The target is an HMA domain-containing protein from Paenibacillaceae.

Target sequence: MPKAVDVNLDATEMVLQLEKEKEPVTIQYSKLDRLEKVKEPVRKLLRTIEVKGIRVSVKGMDEPIVITADKLGDYDNIEDYLIKVAEKYDVAVEA

Starting minibinder: MSLVERIADWIERRGEPVPEDNIDLYVWSYLWQHGLPLGGDIDALAEEVRRAYRERLRFRFRNQ

Computed backbone of the complex, before any changes:
Amino acid sequence: MPKAVDVNLDATEMVLQLEKEKEPVTIQYSKLDRLEKVKEPVRKLLRTIEVKGIRVSVKGMDEPIVITADKLGDYDNIEDYLIKVAEKYDVAVEA
Amino acid sequence: MSLVERIADWIERRGEPVPEDNIDLYVWSYLWQHGLPLGGDIDALAEEVRRAYRERLRFRFRNQ
């Protein structure tokens, strides 16, 4: 599952930098299929912790992209905005 | 230039008319992109921006 390490939120689209990719991905909000609020396990040294995340399902993509709080210091604002976007675009949000 | 007018100008420079229902997304994205506070009354700001944006469109289409 691709993991975002940087996010740029615009009004009609977002640009995601993925952890293992050189080129960013642009996602039109009109192409969103589903959002899912999750708790993601993250390996930190010798332990695993759970962090907040949101899984983004996009039309035409084989697997969702995950955005997690451990990679993004402004995660709570990003989550709040994406939920507002989902409301505007009638995209299902699963908690 | 006021914050309201700066945001309305920024939206107008996108060229094509923006649906008024989406103005709050533009206000949020402007604040976020420019490092401005997100904790204020964004709904009130968006309503002011919506009004300012509507006036800019009216003036442009009047076509003197």

All the structures and binding effects described here come from computation, and none has been measured.

Round 1 makes the substitution N22D in helix 2 of the binder, where N22 only grazes the target's K88 and Y89. In the N22D variant, predicted recognition of the target is poorer than in the starting design, which remains our reference. The variant has no reliable placement on the target, so contacts cannot tell us why an acid near a lysine fails to help.

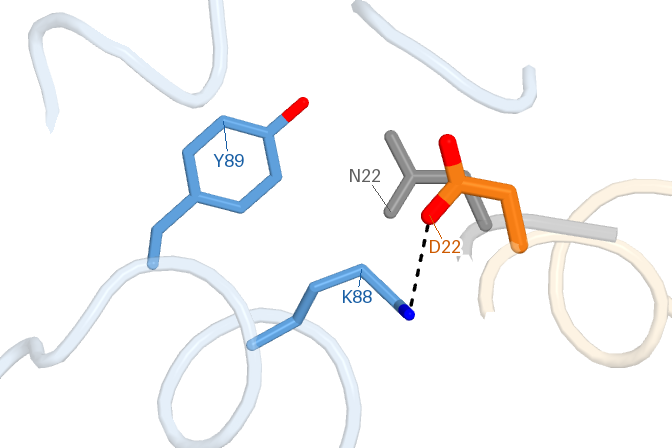
N22D beside target K88 and Y89, with the old side chain in gray, the new one in orange and target residues in blue. Each close-up shows one of several predicted models, with close polar atoms joined by dashes; the text counts only contacts that most of the models share.

Round 2 tries R14N in helix 1, where the arginine forms a salt bridge with target D10. Here's what R14N does to this binder: it lowers predicted affinity. No dependable binding mode emerges. Asparagine is short and neutral, so the loss of the charge pair is the likely cost.

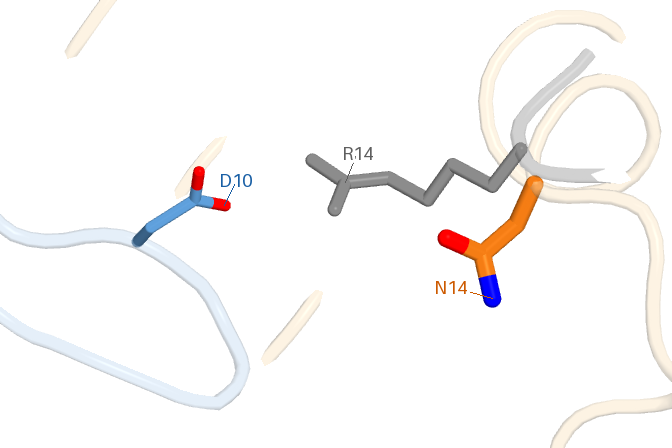
R14N shown with target D10.

Round 3 brings S29W to helix 2, where the serine rests against target D10. If the binder undergoes S29W, its complex with the target is expected to form far less readily. The variant cannot be placed with confidence, and I suspect there is too little room here for an indole.

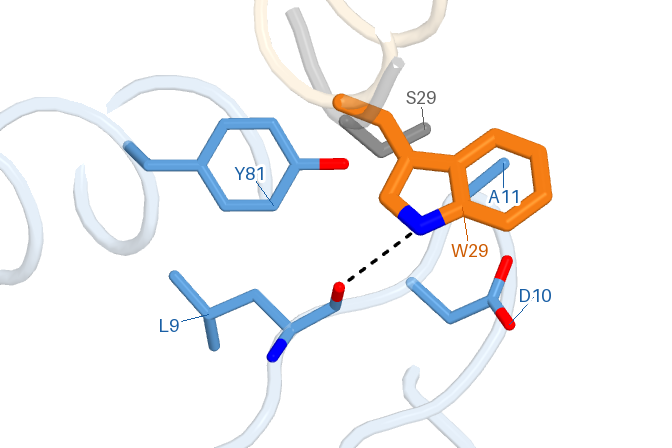
S29W among target L9, D10, A11 and Y81.

Round 4 tests Y26W, replacing a helix 2 tyrosine that lies against target A11. The Y26W variant is predicted to recognize the target less well than the reference. Tryptophan still meets A11, so the larger ring finds no new partner, though that alone does not explain the decline.

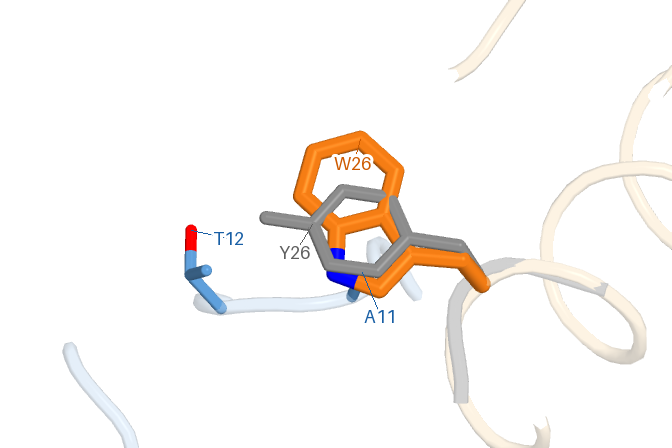
Y26W next to target A11 and T12.

Round 5 introduces L25M in helix 2, where the leucine sits against target Y81, K84, V85 and K88. This substitution raises predicted affinity by a large margin, and L25M becomes the reference. Methionine keeps K84, V85 and K88, gives up Y81, and reaches the target's A11 and Y29. Elsewhere, binder D24 gains packing against target K88, binder W28 meets target D80, and binder S29 hydrogen-bonds to target D10, while binder W32 loses its hydrogen bond to target D74. The longer, unbranched side chain probably threads further into a largely nonpolar pocket and lets the helix settle.

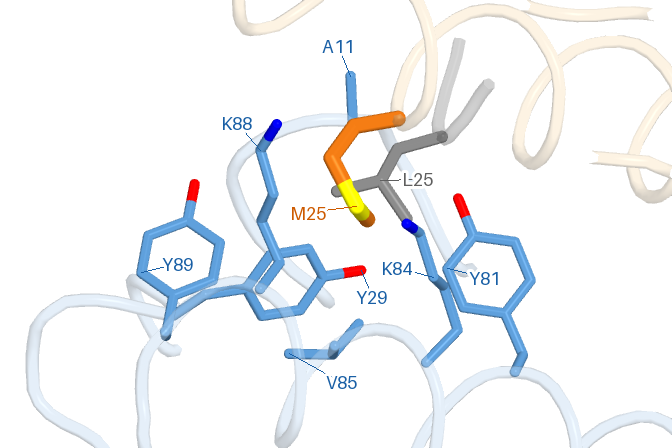
L25M surrounded by target A11, Y29, Y81, K84, V85, K88 and Y89.

Round 6 makes M25E, replacing the methionine that touches target A11, Y29, K84, V85 and K88. With M25E, the complex is expected to form far less readily than with the reference. There is no trustworthy pose to inspect. Glutamate has similar reach, but burying its charge probably costs more than the nearby target lysines can repay.

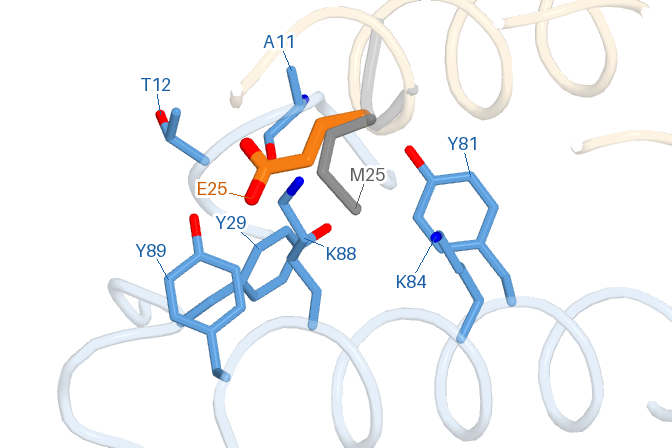
M25E laid onto the earlier design's pose, with target A11, T12, Y29, Y81, K84, K88 and Y89.

Round 7 moves one residue along helix 2 with D24H. The aspartate lies against target K84 and K88 and forms salt bridges with both. In the D24H variant, computed recognition is far poorer than in the reference. Its position on the target is uncertain, but a mostly neutral histidine presumably cannot replace a carboxylate between two lysines.

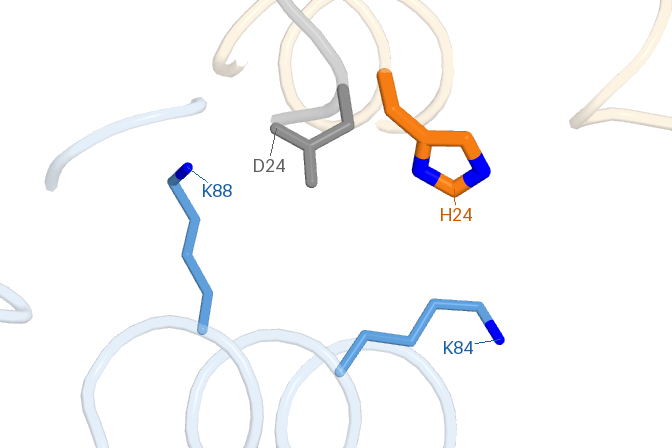
D24H with target K84 and K88.

Round 8 tries D43L in helix 3, at a residue with no persistent target contact. Here's what D43L does: it sharply lowers predicted affinity. Leucine makes no lasting contact either, yet the interface shifts. Binder M25 picks up target Y81, while binder D24, W28 and W32 lose their packing against target K88, D80 and V7, respectively. The cause is unclear, although D43 might support the binder's fold or attract the target's lysines from a distance.

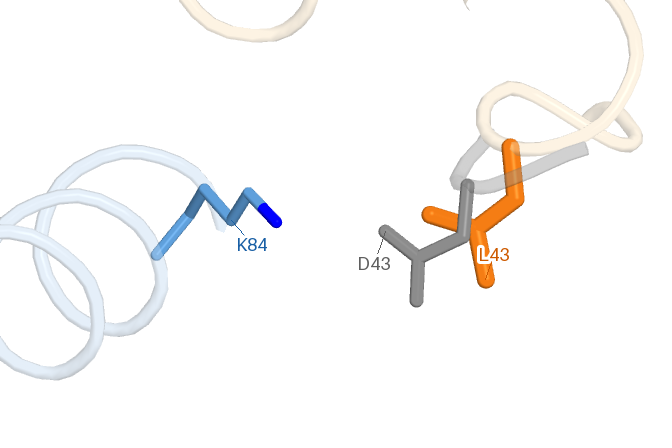
D43L shown with target K84.

Round 9 tests W28Y in helix 2, where the tryptophan spans target D80, Y81 and K84. If the binder takes W28Y, the modelled complex forms far less readily. Tyrosine retains Y81 and K84 but loses D80, and binder M25 gains target Y81. A single ring probably covers too little of this target helix.

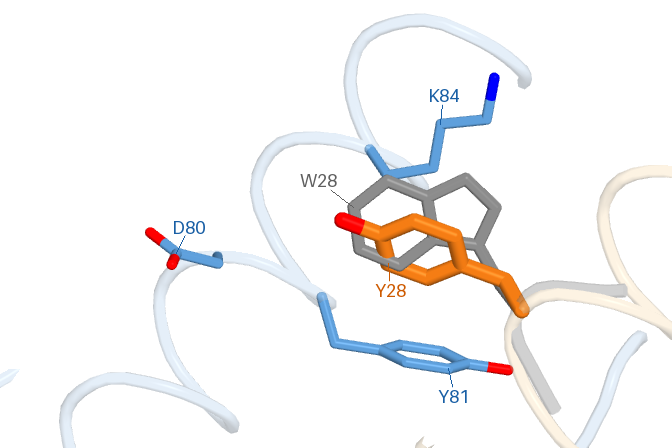
W28Y against target D80, Y81 and K84.

Round 10 makes M25I, at the methionine lodged among target A11, Y29, K84, V85 and K88. Predicted recognition in the M25I variant falls far below that of the reference. Isoleucine touches only target Y81 and K88. Binder S29 loses its hydrogen bonds to target D10 and Y81, and binder D24 its packing on target K88, although binder W28, W32 and Q33 gain contacts with target N77, D74 and D10, respectively. The shorter, β-branched side chain apparently cannot reach as deep, so being hydrophobic seems insufficient here.

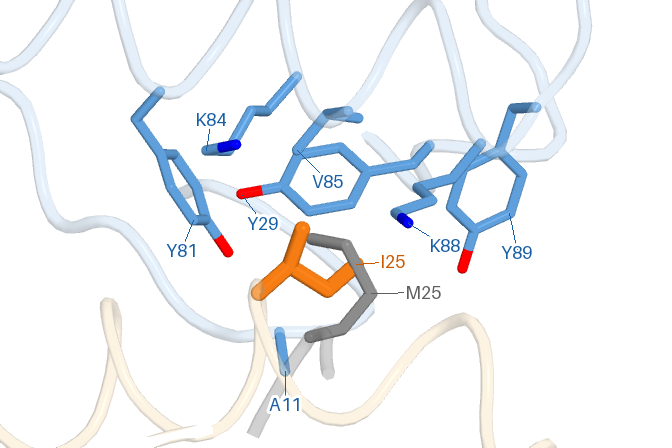
M25I amid target A11, Y29, Y81, K84, V85, K88 and Y89.

Round 11 introduces D24Q at the aspartate paired with target K84 and K88. The effect on this binder is a large drop in computed affinity, and no well-defined complex emerges. Glutamine can hydrogen-bond but carries no charge. Taken with D24H, this suggests that the negative charge is what the lysines need.

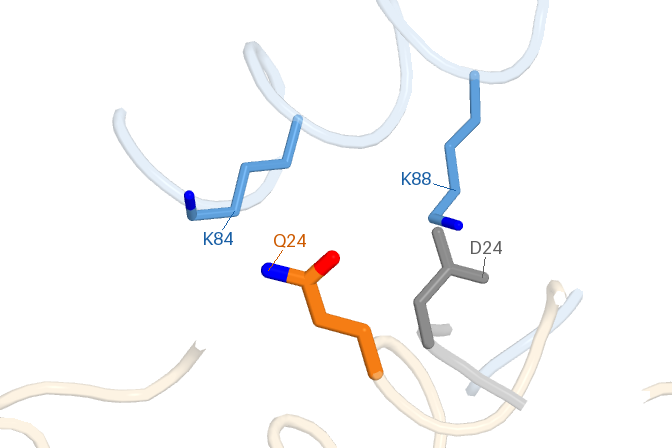
D24Q beside target K84 and K88.

Round 12 tries Y26K, at the tyrosine resting on target A11. If the binder undergoes Y26K, the complex is expected to form much less readily. The binding geometry is unresolved. Lysine removes the aromatic surface and adds a charge, and since tryptophan also falls short, the site may prefer a ring of about tyrosine's size.

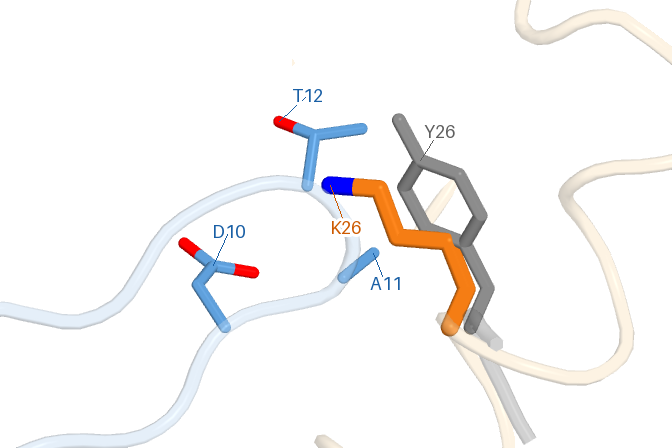
Y26K near target D10, A11 and T12.

Round 13 makes S29A. In the reference, this serine lies against target D10 and hydrogen-bonds to it, and also has a backbone hydrogen bond with target Y81. In the S29A variant, predicted recognition is improved, and L25M/S29A becomes the reference. Alanine keeps the D10 packing and the backbone bond and adds contact with target A11, while binder Q33 now hydrogen-bonds to D10. Considering S29W as well, I read this as a tight spot that suits a methyl group, with no hydroxyl to strip of water.

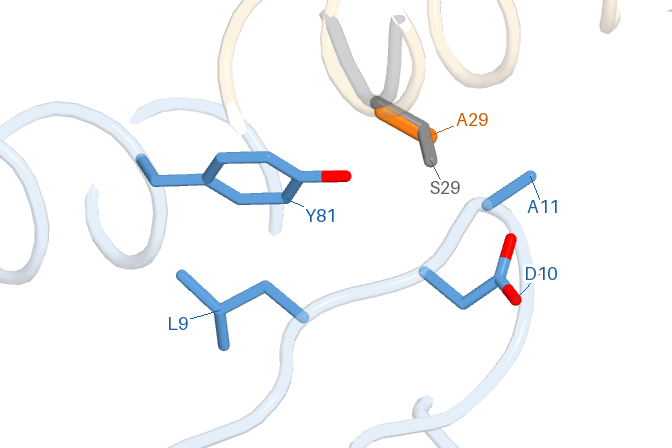
S29A among target L9, D10, A11 and Y81.

Round 14 tests F61L in helix 3, where the phenylalanine has no stable contact with the target. Here's what F61L does to this binder: it keeps predicted affinity about the same, and it is not carried forward. Leucine also stays clear of the target, which probably explains the indifference.

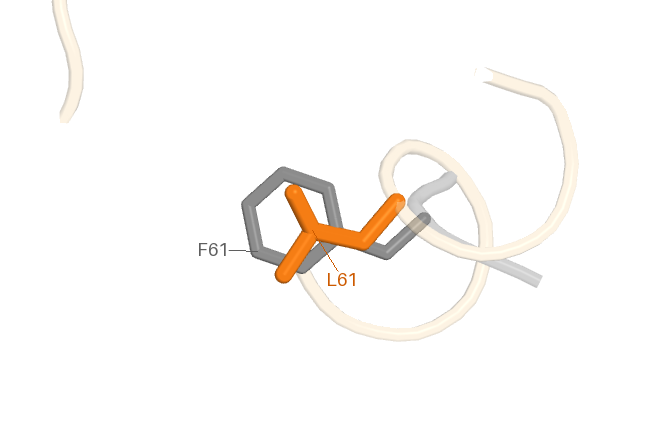
F61L, with no target residue close enough to be drawn.

Round 15 introduces W32F in helix 2, where the tryptophan covers target V7, N8 and L9 on a strand, along with Y81. With W32F, the complex is expected to form about as readily, so the reference keeps W32. Phenylalanine holds on to target L9 and Y81 and exchanges V7 and N8 for I78. One patch of packing seems to make up for the other.

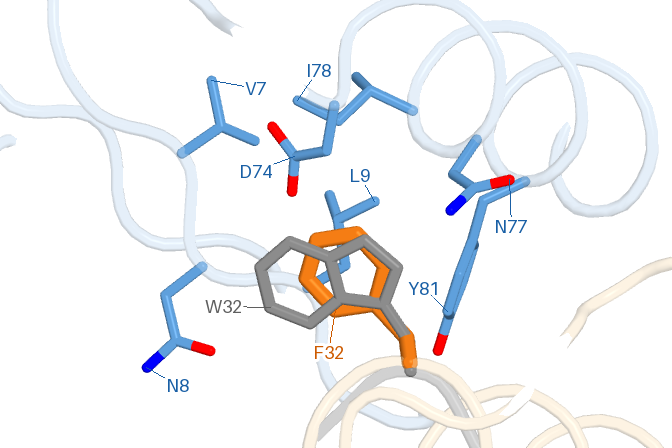
W32F with target V7, N8, L9, D74, N77, I78 and Y81.

Round 16 tries L38Y in a binder loop, where the leucine leans on target N77. The L38Y variant shows poorer predicted recognition than the reference. Tyrosine only brushes target N77 and Y81, and binder D24 and W28 lose their packing against target K84 and D80, respectively. It may be that the phenol sits awkwardly and nudges helix 2.

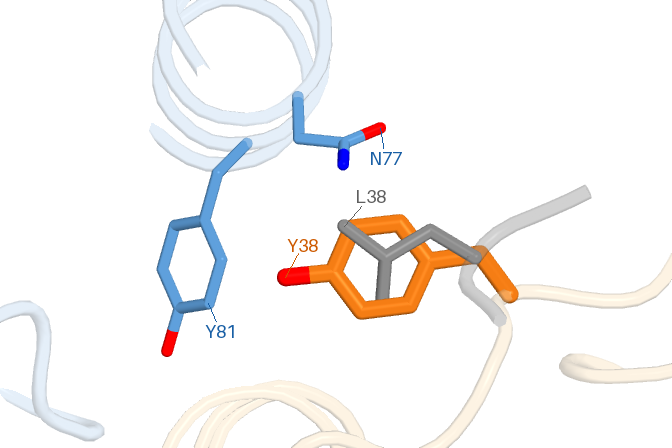
L38Y beside target N77 and Y81.

Round 17 makes W28Y on the L25M/S29A background, where the tryptophan still spans target D80, Y81 and K84. The substitution greatly lowers modelled affinity. Tyrosine again keeps Y81 and K84 without reaching D80, and this time binder D24 loses its packing against target K84. The same result on both backgrounds strengthens the inference that the breadth of the indole matters.

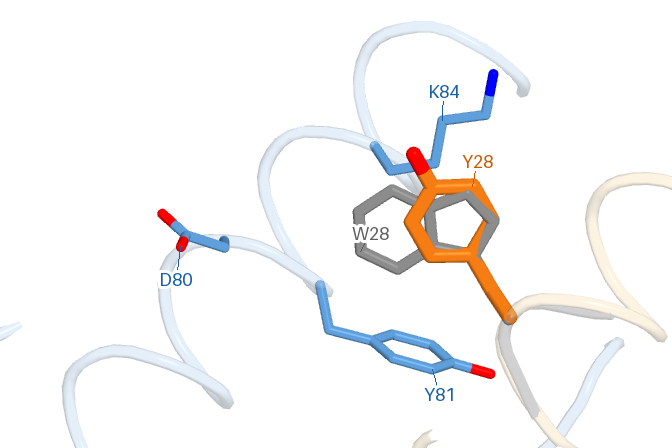
W28Y shown with target D80, Y81 and K84.

Round 18 tests Q33F in helix 2, where the glutamine hydrogen-bonds to target D10 and to the backbone of target L9. If the binder undergoes Q33F, its complex is predicted to form about as readily, and the reference stands. Phenylalanine gives up both bonds and rests against D10. Those bonds may be worth little in competition with water, or the new packing may offset their loss.

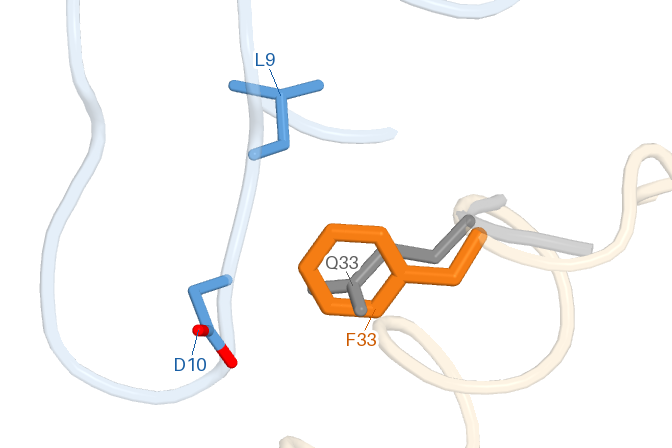
Q33F next to target L9 and D10.

Round 19 introduces L38F at the loop leucine that contacts target N77. In the L38F variant, predicted recognition is about equal to that of the reference, which keeps L38. Phenylalanine lies against both N77 and Y81 of the target. A ring can evidently fit, which points to the hydroxyl as the likely trouble in L38Y.

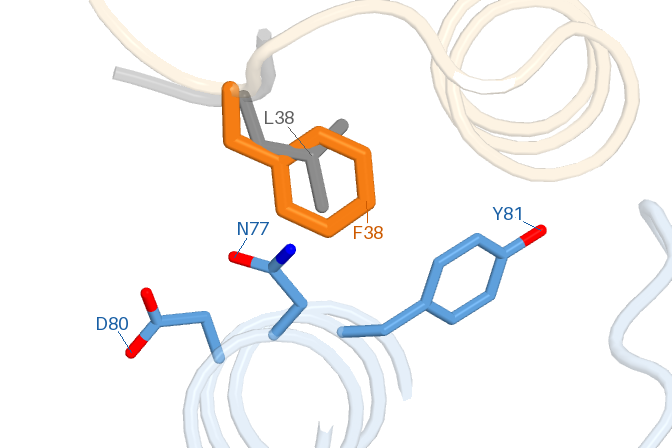
L38F near target N77, D80 and Y81.

The best design overall is L25M/S29A, which has a confidently modelled interface and is predicted to bind far better than the starting design.

Final sequence: MSLVERIADWIERRGEPVPEDNIDMYVWAYLWQHGLPLGGDIDALAEEVRRAYRERLRFRFRNQ

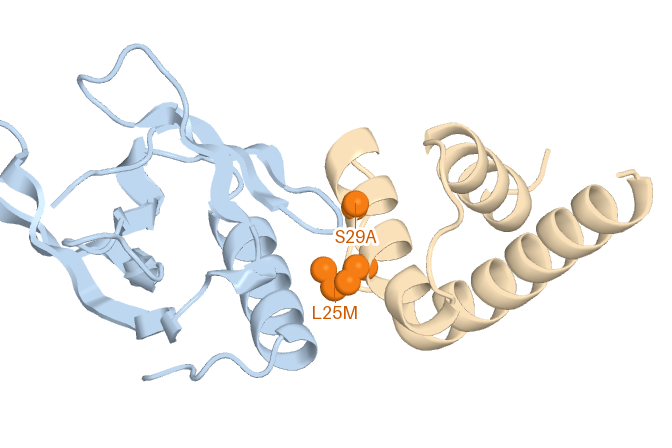
The whole final complex, with the target in pale blue, the binder in pale orange and the L25M/S29A side chains as orange spheres.

For this target, the predictions favor a binder helix laid between the target's V7 to A11 segment and its helical face from N77 to K88. At binder position 25 they favor methionine, long, flexible and nonpolar enough to reach target A11 and Y29, well ahead of leucine, isoleucine or glutamate. Position 29 does best with a small alanine, position 28 with a broad tryptophan and position 26 with tyrosine. Charge pairs flank this core, with binder D24 facing target K84 and K88, and binder R14 facing target D10.

There is more latitude at binder positions 32, 33 and 38, each of which accepts phenylalanine without predicted gain, and at 61, which accepts leucine. The predictions argue against great bulk at 29, a smaller ring at 28, lysine or tryptophan at 26, tyrosine at 38, aspartate at 22, and removing the charge at 14 or 24. They also favor keeping aspartate over leucine at 43, even though it makes no lasting contact with the target.